Mutating a minibinder against a bacterial CheX-like protein

The starting design was a 90-residue minibinder that lay with its second and third helices against a bacterial chemotaxis phosphatase CheX-like domain-containing protein. All structures and outcomes here were computed, and none was tested experimentally.

Target: MNSADYKQLLKKAIIETIENLAFIQLIEAEDPRAFDSGPGYSQDMLSVYMPVKSEYGILIMSASNAILKETARNIFALEPDAEIGENVINDTVSELLNTVSGQFMRSLTPKDEFYELGLPVVGTFDLSNVNGESVSCAFETEHGDKLFISYIRISK

Starting design: GLTLREIAKKLLEEAIKAAEKKLSKILDELGVEQKEFKKKFDKNADFHRDQVDDRNIRSKADVDKLVDKLKGRLISVVRKLVKDAKKALQ

Predicted structure:
Amino acid sequence: MNSADYKQLLKKAIIETIENLAFIQLIEAEDPRAFDSGPGYSQDMLSVYMPVKSEYGILIMSASNAILKETARNIFALEPDAEIGENVINDTVSELLNTVSGQFMRSLTPKDEFYELGLPVVGTFDLSNVNGESVSCAFETEHGDKLFISYIRISK
Amino acid sequence: GLTLREIAKKLLEEAIKAAEKKLSKILDELGVEQKEFKKKFDKNADFHRDQVDDRNIRSKADVDKLVDKLKGRLISVVRKLVKDAKKALQ
């Protein structure tokens, strides 16, 4: 399986997850690195990462606060104007990555093989000592809210 | 006996049937054609069925937590589809 195949599976997993959990349509952005170039990206984004079985690596996601608030309202069936605290946002980004990871790993893993998801950790994953191949996808909503996801295959 | 995962699947199916009946009742009261909204509900329900296969289920408490989360998502799908149906009447 080549990098384009991994990227297509990752893209499908995140789009389906966000549409089914948040009822938000994602539009793929052409350049993921544009998401790191402005203050708005850093200011309104929450990052989460999750190790998957060592032979599959790390999933990393960053999502804008607006996407996370809408997702939280839907996951917890909240009123449209409900105030959403930081703990609920952290739980929401973790649940999002759990769900995406399940969809992605199921699509990636042959039926006769096993995979195991790690635990999501809210925060930025340190890439300074990681060797491996990566694929990345970036998205926007119709309102310009941003989402970034990356999968890094760690070499043994 | 049933495994913990099989129990979770059965409880989710009961919740899906209940949510579908609630959706059908509301759509009927609104006088809206139901076929397209039921298709959207079924597609969303299938997405949540897949979640039972992905989660680590080690105890009865894990079953209860997972099913409660999935029930909440079904409530939200019904609310969304009812909102869409009301907009279609405008």

On binder helix 2, Phe47 nestled among target Glu16, Thr17, Asn20, Leu21, Thr99 and Gln103, while binder Asp50 and Asp54 formed salt bridges to target Arg106. Binder Arg55, in the following loop, paired with target Glu95, as did Lys69 and Arg73 of binder helix 3. Further along that helix, Ser76, Val77 and Lys80 rested against target Phe23.

Round 1. Given Asn44Asp, the model expected essentially unaltered binding, so the start remained the working design. Binder Asn44, on helix 2, had hydrogen-bonded to target Asn20 and its backbone, whereas the aspartate only grazed that residue. Those bonds were apparently dispensable.

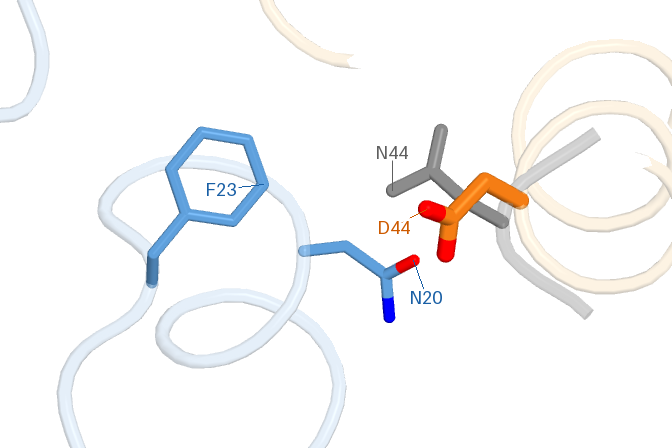
Asn44Asp near target Asn20 and Phe23, with the old side chain gray, the new one orange and target residues blue. Only one of the repeated predictions is pictured each time, with dashes for its possible hydrogen bonds; the description keeps to bonds found in a majority of the models.

Round 2. For Lys80Gly, the predicted result was a large loss against the working design. The lysine had leaned on target Phe23, and the variant could not be placed reliably. Glycine offers no side chain to cover an aromatic ring and tends to loosen helices, so either effect may have mattered.

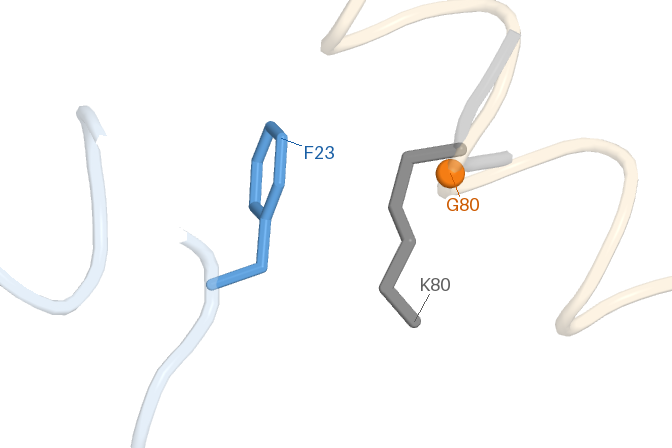
Lys80Gly beside target Phe23.

Round 3. With Gln51Glu/Asp53Glu/Ser76Asn, the modelled interaction lost much of its strength. On helix 2, binder Glu53 reached target Arg106, but binder Glu51 sat near target Glu95, a likely repulsion. Binder Asn76 kept the serine's hydrogen bond to the backbone of target Asn74 but left target Phe23, and binder Arg79 lost hold of target Ala77. No single mutation could be blamed.

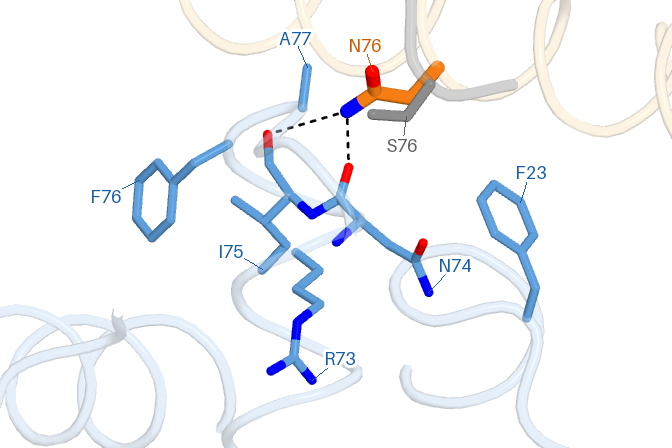
Ser76Asn with target Phe23 and the stretch from Arg73 to Ala77.

Round 4. In silico, the affinity of Asp54Tyr/Lys69Leu/Gly72Asn improved, and it became the working design. Binder Tyr54 lay against target Arg106 and Tyr115, and binder Leu69 against target Glu95, each replacing a salt bridge. On helix 3, Asn72 reached target Phe76 and Ala77, where glycine had made little contact. Binder Arg79 also paired with target Glu79. Added packing may have outweighed the lost charge pairs, though the credit could not be divided.

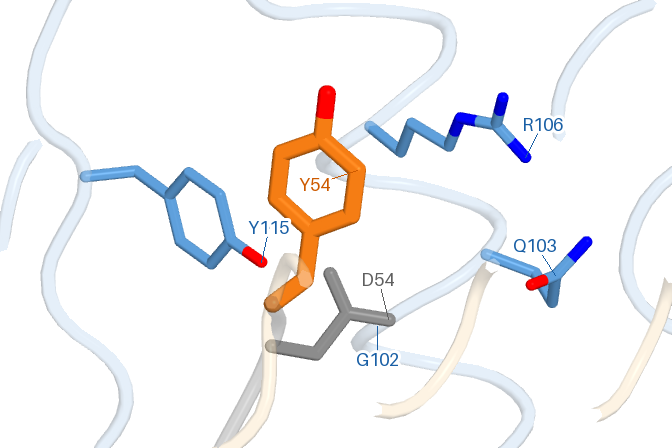
Asp54Tyr among target Gly102, Gln103, Arg106 and Tyr115.

Round 5. Given Leu69Asn/Arg79Tyr/Lys80Leu, the model expected greatly diminished binding and found no dependable placement. These helix 3 mutations replaced the side chains touching target Glu95, Phe23 and the Ala77 to Glu79 loop. Binder Arg79 had supplied backbone hydrogen bonds and a salt bridge there, which tyrosine could hardly reproduce, but its share of the loss was unclear.

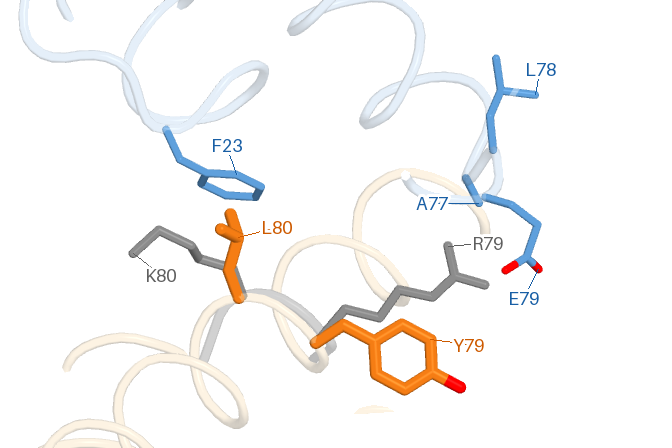
Arg79Tyr and Lys80Leu laid onto the earlier design's pose, near target Phe23, Ala77, Leu78 and Glu79.

Round 6. For Leu69Phe/Arg79Asn, the computed result was a steep loss. Binder Phe69 added contact with target Leu21 and Ile75, but the short Asn79 no longer held the target loop, and binder Arg73 lost its salt bridge to target Glu95. The bulky ring may have disturbed its neighbors, or the missing arginine at 79 may have sufficed.

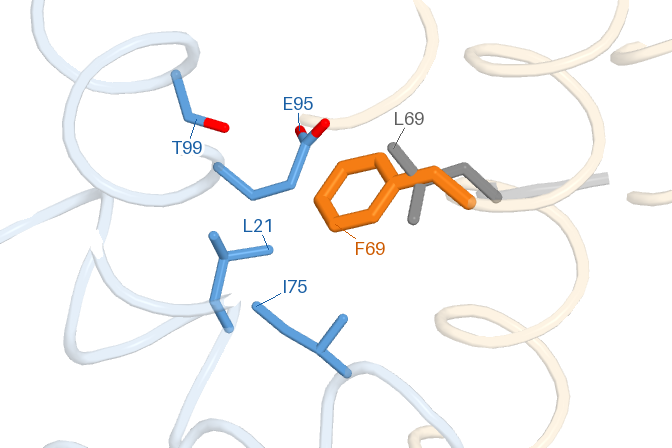
Leu69Phe among target Leu21, Ile75, Glu95 and Thr99.

Round 7. The predicted interaction of Asp53Glu/Tyr54Asn gained strength, and both mutations were carried forward. Binder Asn54 stayed against target Arg106, reached Gly102, and made hydrogen bonds that the tyrosine had not, to target Gln103 and, through backbone, Tyr115. Nearby, binder Asn56 bonded to the backbone of target Leu117. Binder Glu53 only brushed the target, so position 54 seemed the likelier contributor.

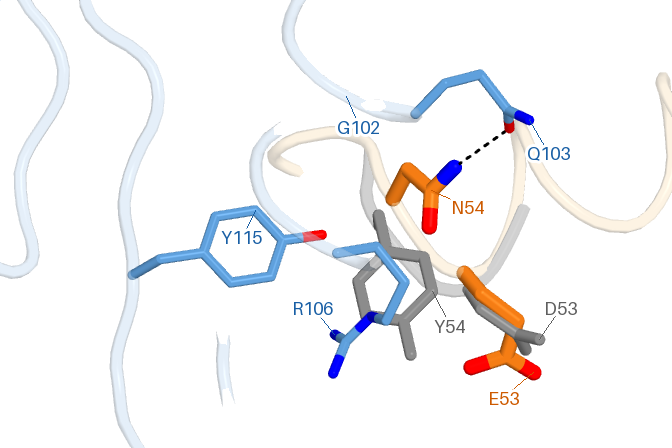
Tyr54Asn and Asp53Glu near target Gly102, Gln103, Arg106 and Tyr115.

Round 8. The computed affinity of Glu53Tyr/Asn54Glu was on par with the working design, which stayed. Binder Glu54 kept the backbone bond with target Tyr115 but lost the hydrogen bond to Gln103. Binder Tyr53 and Asp50 engaged target Arg106, perhaps compensating.

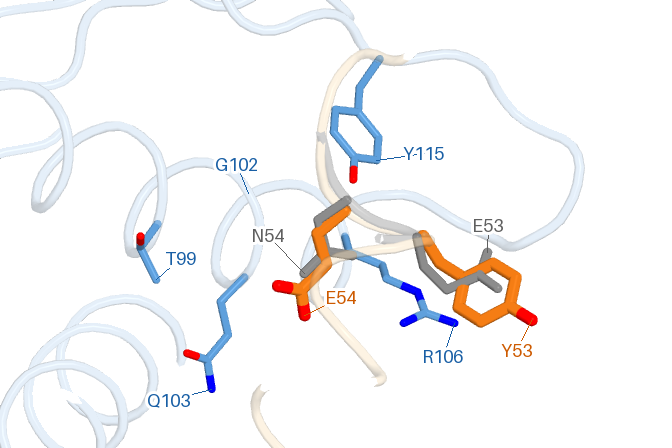
Asn54Glu and Glu53Tyr near target Thr99, Gly102, Gln103, Arg106 and Tyr115.

Round 9. Given Asn44Val/Ile75Met/Arg79Ser, the model expected much weaker binding. Binder Val44 could not keep the hydrogen bonds to target Asn20. On helix 3, Met75 and Ser79 gave up their predecessors' hold on target Ala77 and Leu78, and binder Asn72 came away too. Since round 1 had tolerated losing the Asn20 bonds, release of the target loop looked the likelier cause.

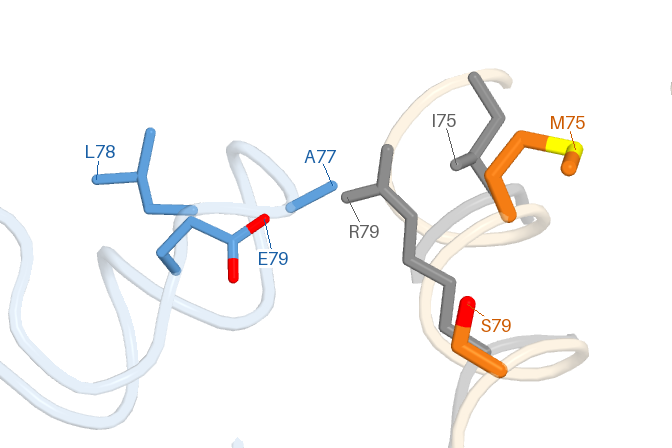
Arg79Ser and Ile75Met beside target Ala77, Leu78 and Glu79.

Round 10. For Phe47Ser/Gln51Ala/Asn56Leu, the prediction was a heavy loss, with no trustworthy binding position. The mutations removed the ring seated between target Leu21, Thr99 and their neighbors, and replaced the residues bonding to target Gln103 and Leu117. Serine would fill little of the ring's space, although the effects were not separated.

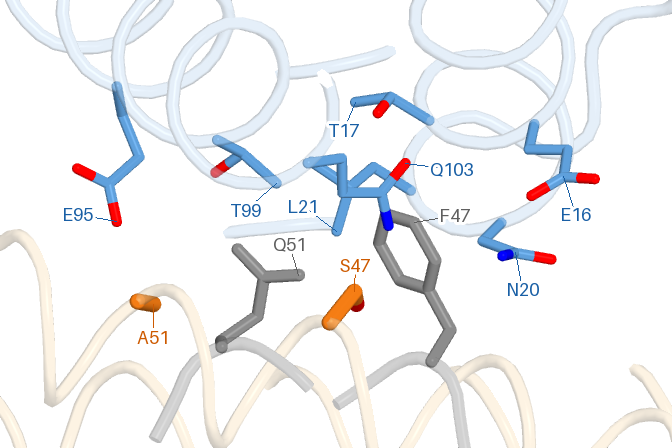
Phe47Ser and Gln51Ala with target Glu16, Thr17, Asn20, Leu21, Glu95, Thr99 and Gln103.

Round 11. With Arg73Met, the modelled interaction gained strength, giving a new working design. The arginine had touched target Leu21 and Ile75 while bonding to Glu95 and Thr99. Methionine gave up those polar bonds and settled among target Leu21, Phe23, Asn74 and Ile75, while binder Asn72 gained a hydrogen bond to the backbone of target Ile75. This largely greasy patch probably suited a flexible nonpolar chain better than a charge that is costly to strip of water.

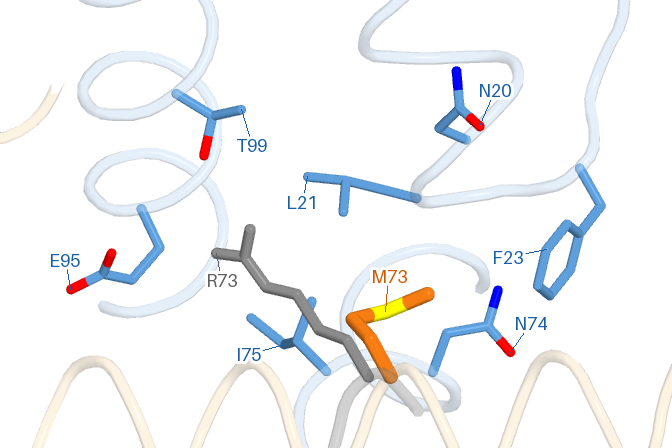
Arg73Met among target Asn20, Leu21, Phe23, Asn74, Ile75, Glu95 and Thr99.

Round 12. In silico, the affinity of Arg49Lys/Asn54Asp/Met73Gln declined. Binder position 49, on helix 2, stayed clear of the target. Binder Asp54 restored the salt bridge to target Arg106 but lacked the bond to Gln103, and binder Gln73 retained only target Ile75 from the methionine's patch. A polar amide plausibly fitted that patch poorly, though position 54 may also have contributed.

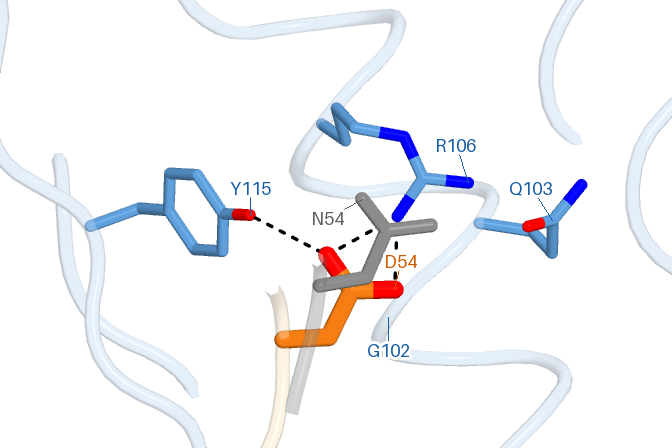
Asn54Asp among target Gly102, Gln103, Arg106 and Tyr115.

Round 13. Given Glu53Leu, the model expected about the same binding, and the mutation was not kept. Both side chains merely skimmed target Tyr115, suggesting that charge mattered little at this edge position.

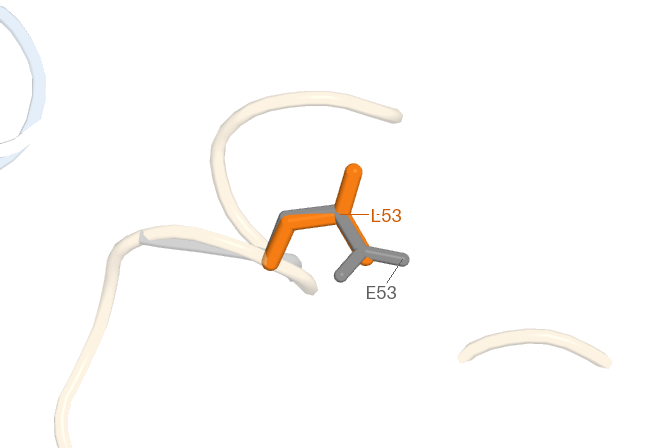
Glu53Leu, with no target residue close enough to be drawn.

Round 14. For Asn44Arg/Val77Phe, the predicted result was a large loss. Binder Arg44 kept a bond to the backbone of target Asn20 and reached target Phe23, which binder Phe77 touched as the valine had. Meanwhile binder Arg79 lost its bonds to target Leu78 and Glu79. Larger side chains crowding target Phe23 may have shifted helix 3.

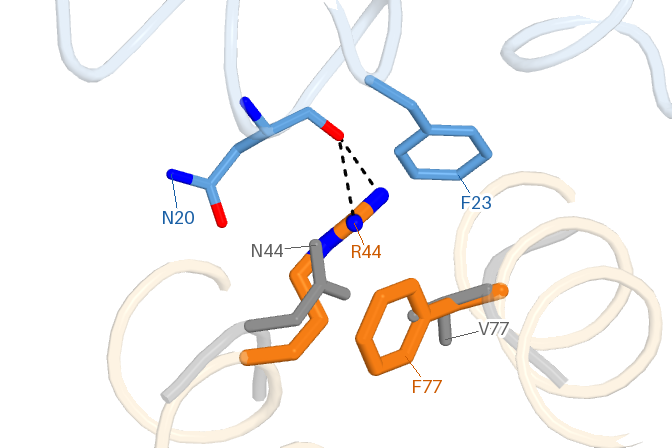
Asn44Arg and Val77Phe beside target Asn20 and Phe23.

Round 15. With Lys43Arg, the modelled interaction roughly kept its strength, and the working design stood. On helix 2, the lysine had grazed target Glu19 and Asn20, and the arginine grazed only Asn20, so this swap of positive side chains had little to alter.

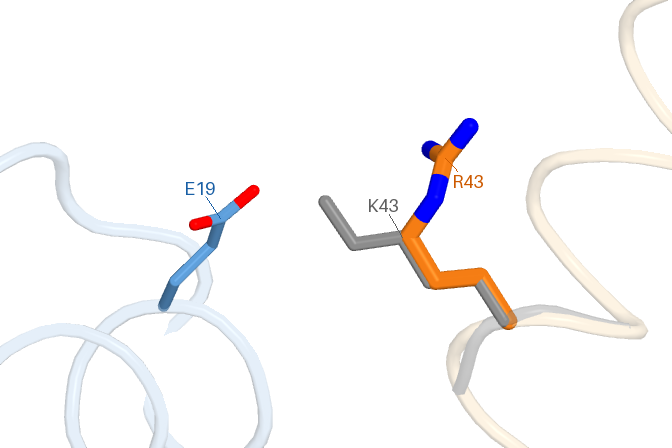
Lys43Arg near target Glu19.

Round 16. The computed affinity of Phe47Ile fell sharply. Of the ring's broad seat, isoleucine retained only target Asn20, and binder Asn44 and Gln51 lost hydrogen bonds to target Asn20 and Gln103. Being hydrophobic was apparently not enough, and the site seemed to need the ring's reach and flat shape.

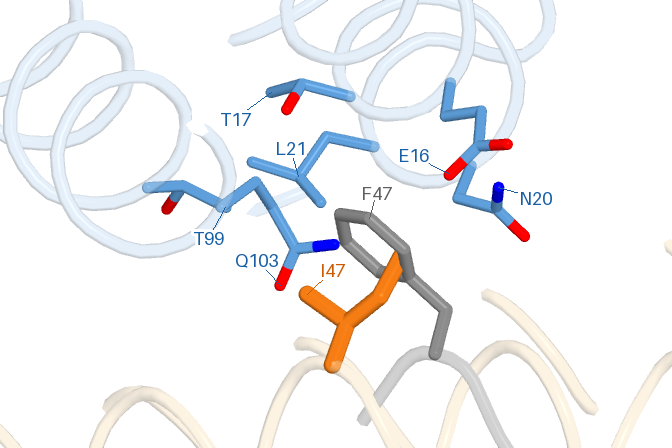
Phe47Ile among target Glu16, Thr17, Asn20, Leu21, Thr99 and Gln103.

Round 17. Given Ile75Val, the model expected little change in binding, so isoleucine stayed. Both branched side chains rested on target Ala77, and the extra carbon seemed unnecessary.

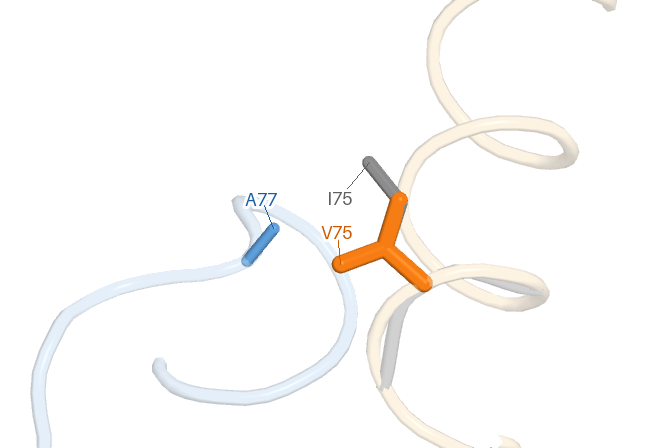
Ile75Val beside target Ala77.

The best design came from round 11 and differed from the start by Asp53Glu/Asp54Asn/Lys69Leu/Gly72Asn/Arg73Met. Its interface was modelled confidently, and its predicted binding was far better than the start's.

Final design: GLTLREIAKKLLEEAIKAAEKKLSKILDELGVEQKEFKKKFDKNADFHRDQVENRNIRSKADVDKLVDLLKNMLISVVRKLVKDAKKALQ

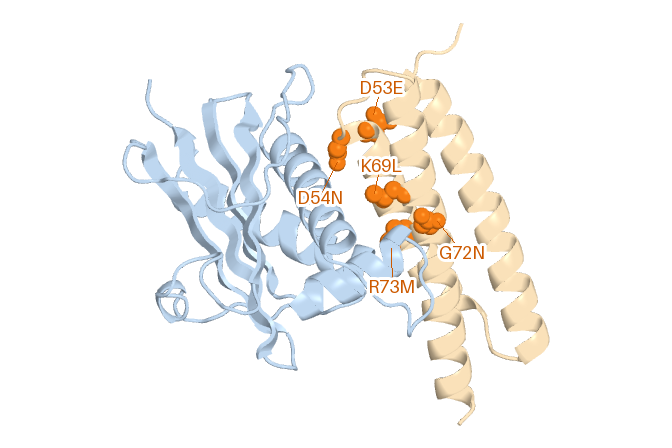
The final complex, with the target pale blue, the binder pale orange and side chains that differ from the start as orange spheres.

For this target, the predictions favored an aromatic ring at binder 47, a flexible nonpolar chain at 73 against target Leu21, Phe23 and Ile75, and lysine rather than glycine at 80 over target Phe23. Single mutations supported each of these. With less direct evidence, they favored binder Arg79 holding the target's Ala77 to Glu79 loop, Asn72 and a branched residue at 75 beside it, Leu69 against target Glu95, and a hydrogen-bonding residue such as asparagine at 54. Binder positions 43 and 53 tolerated the swaps tried, and 44 accepted aspartate.

The predictions argued against shrinking binder Phe47 or Lys80 and, from combined mutations only, against replacing binder Arg79, putting an acid near target Glu95 or crowding target Phe23. They gave little reason to chase salt bridges, since several were given up as predicted binding improved.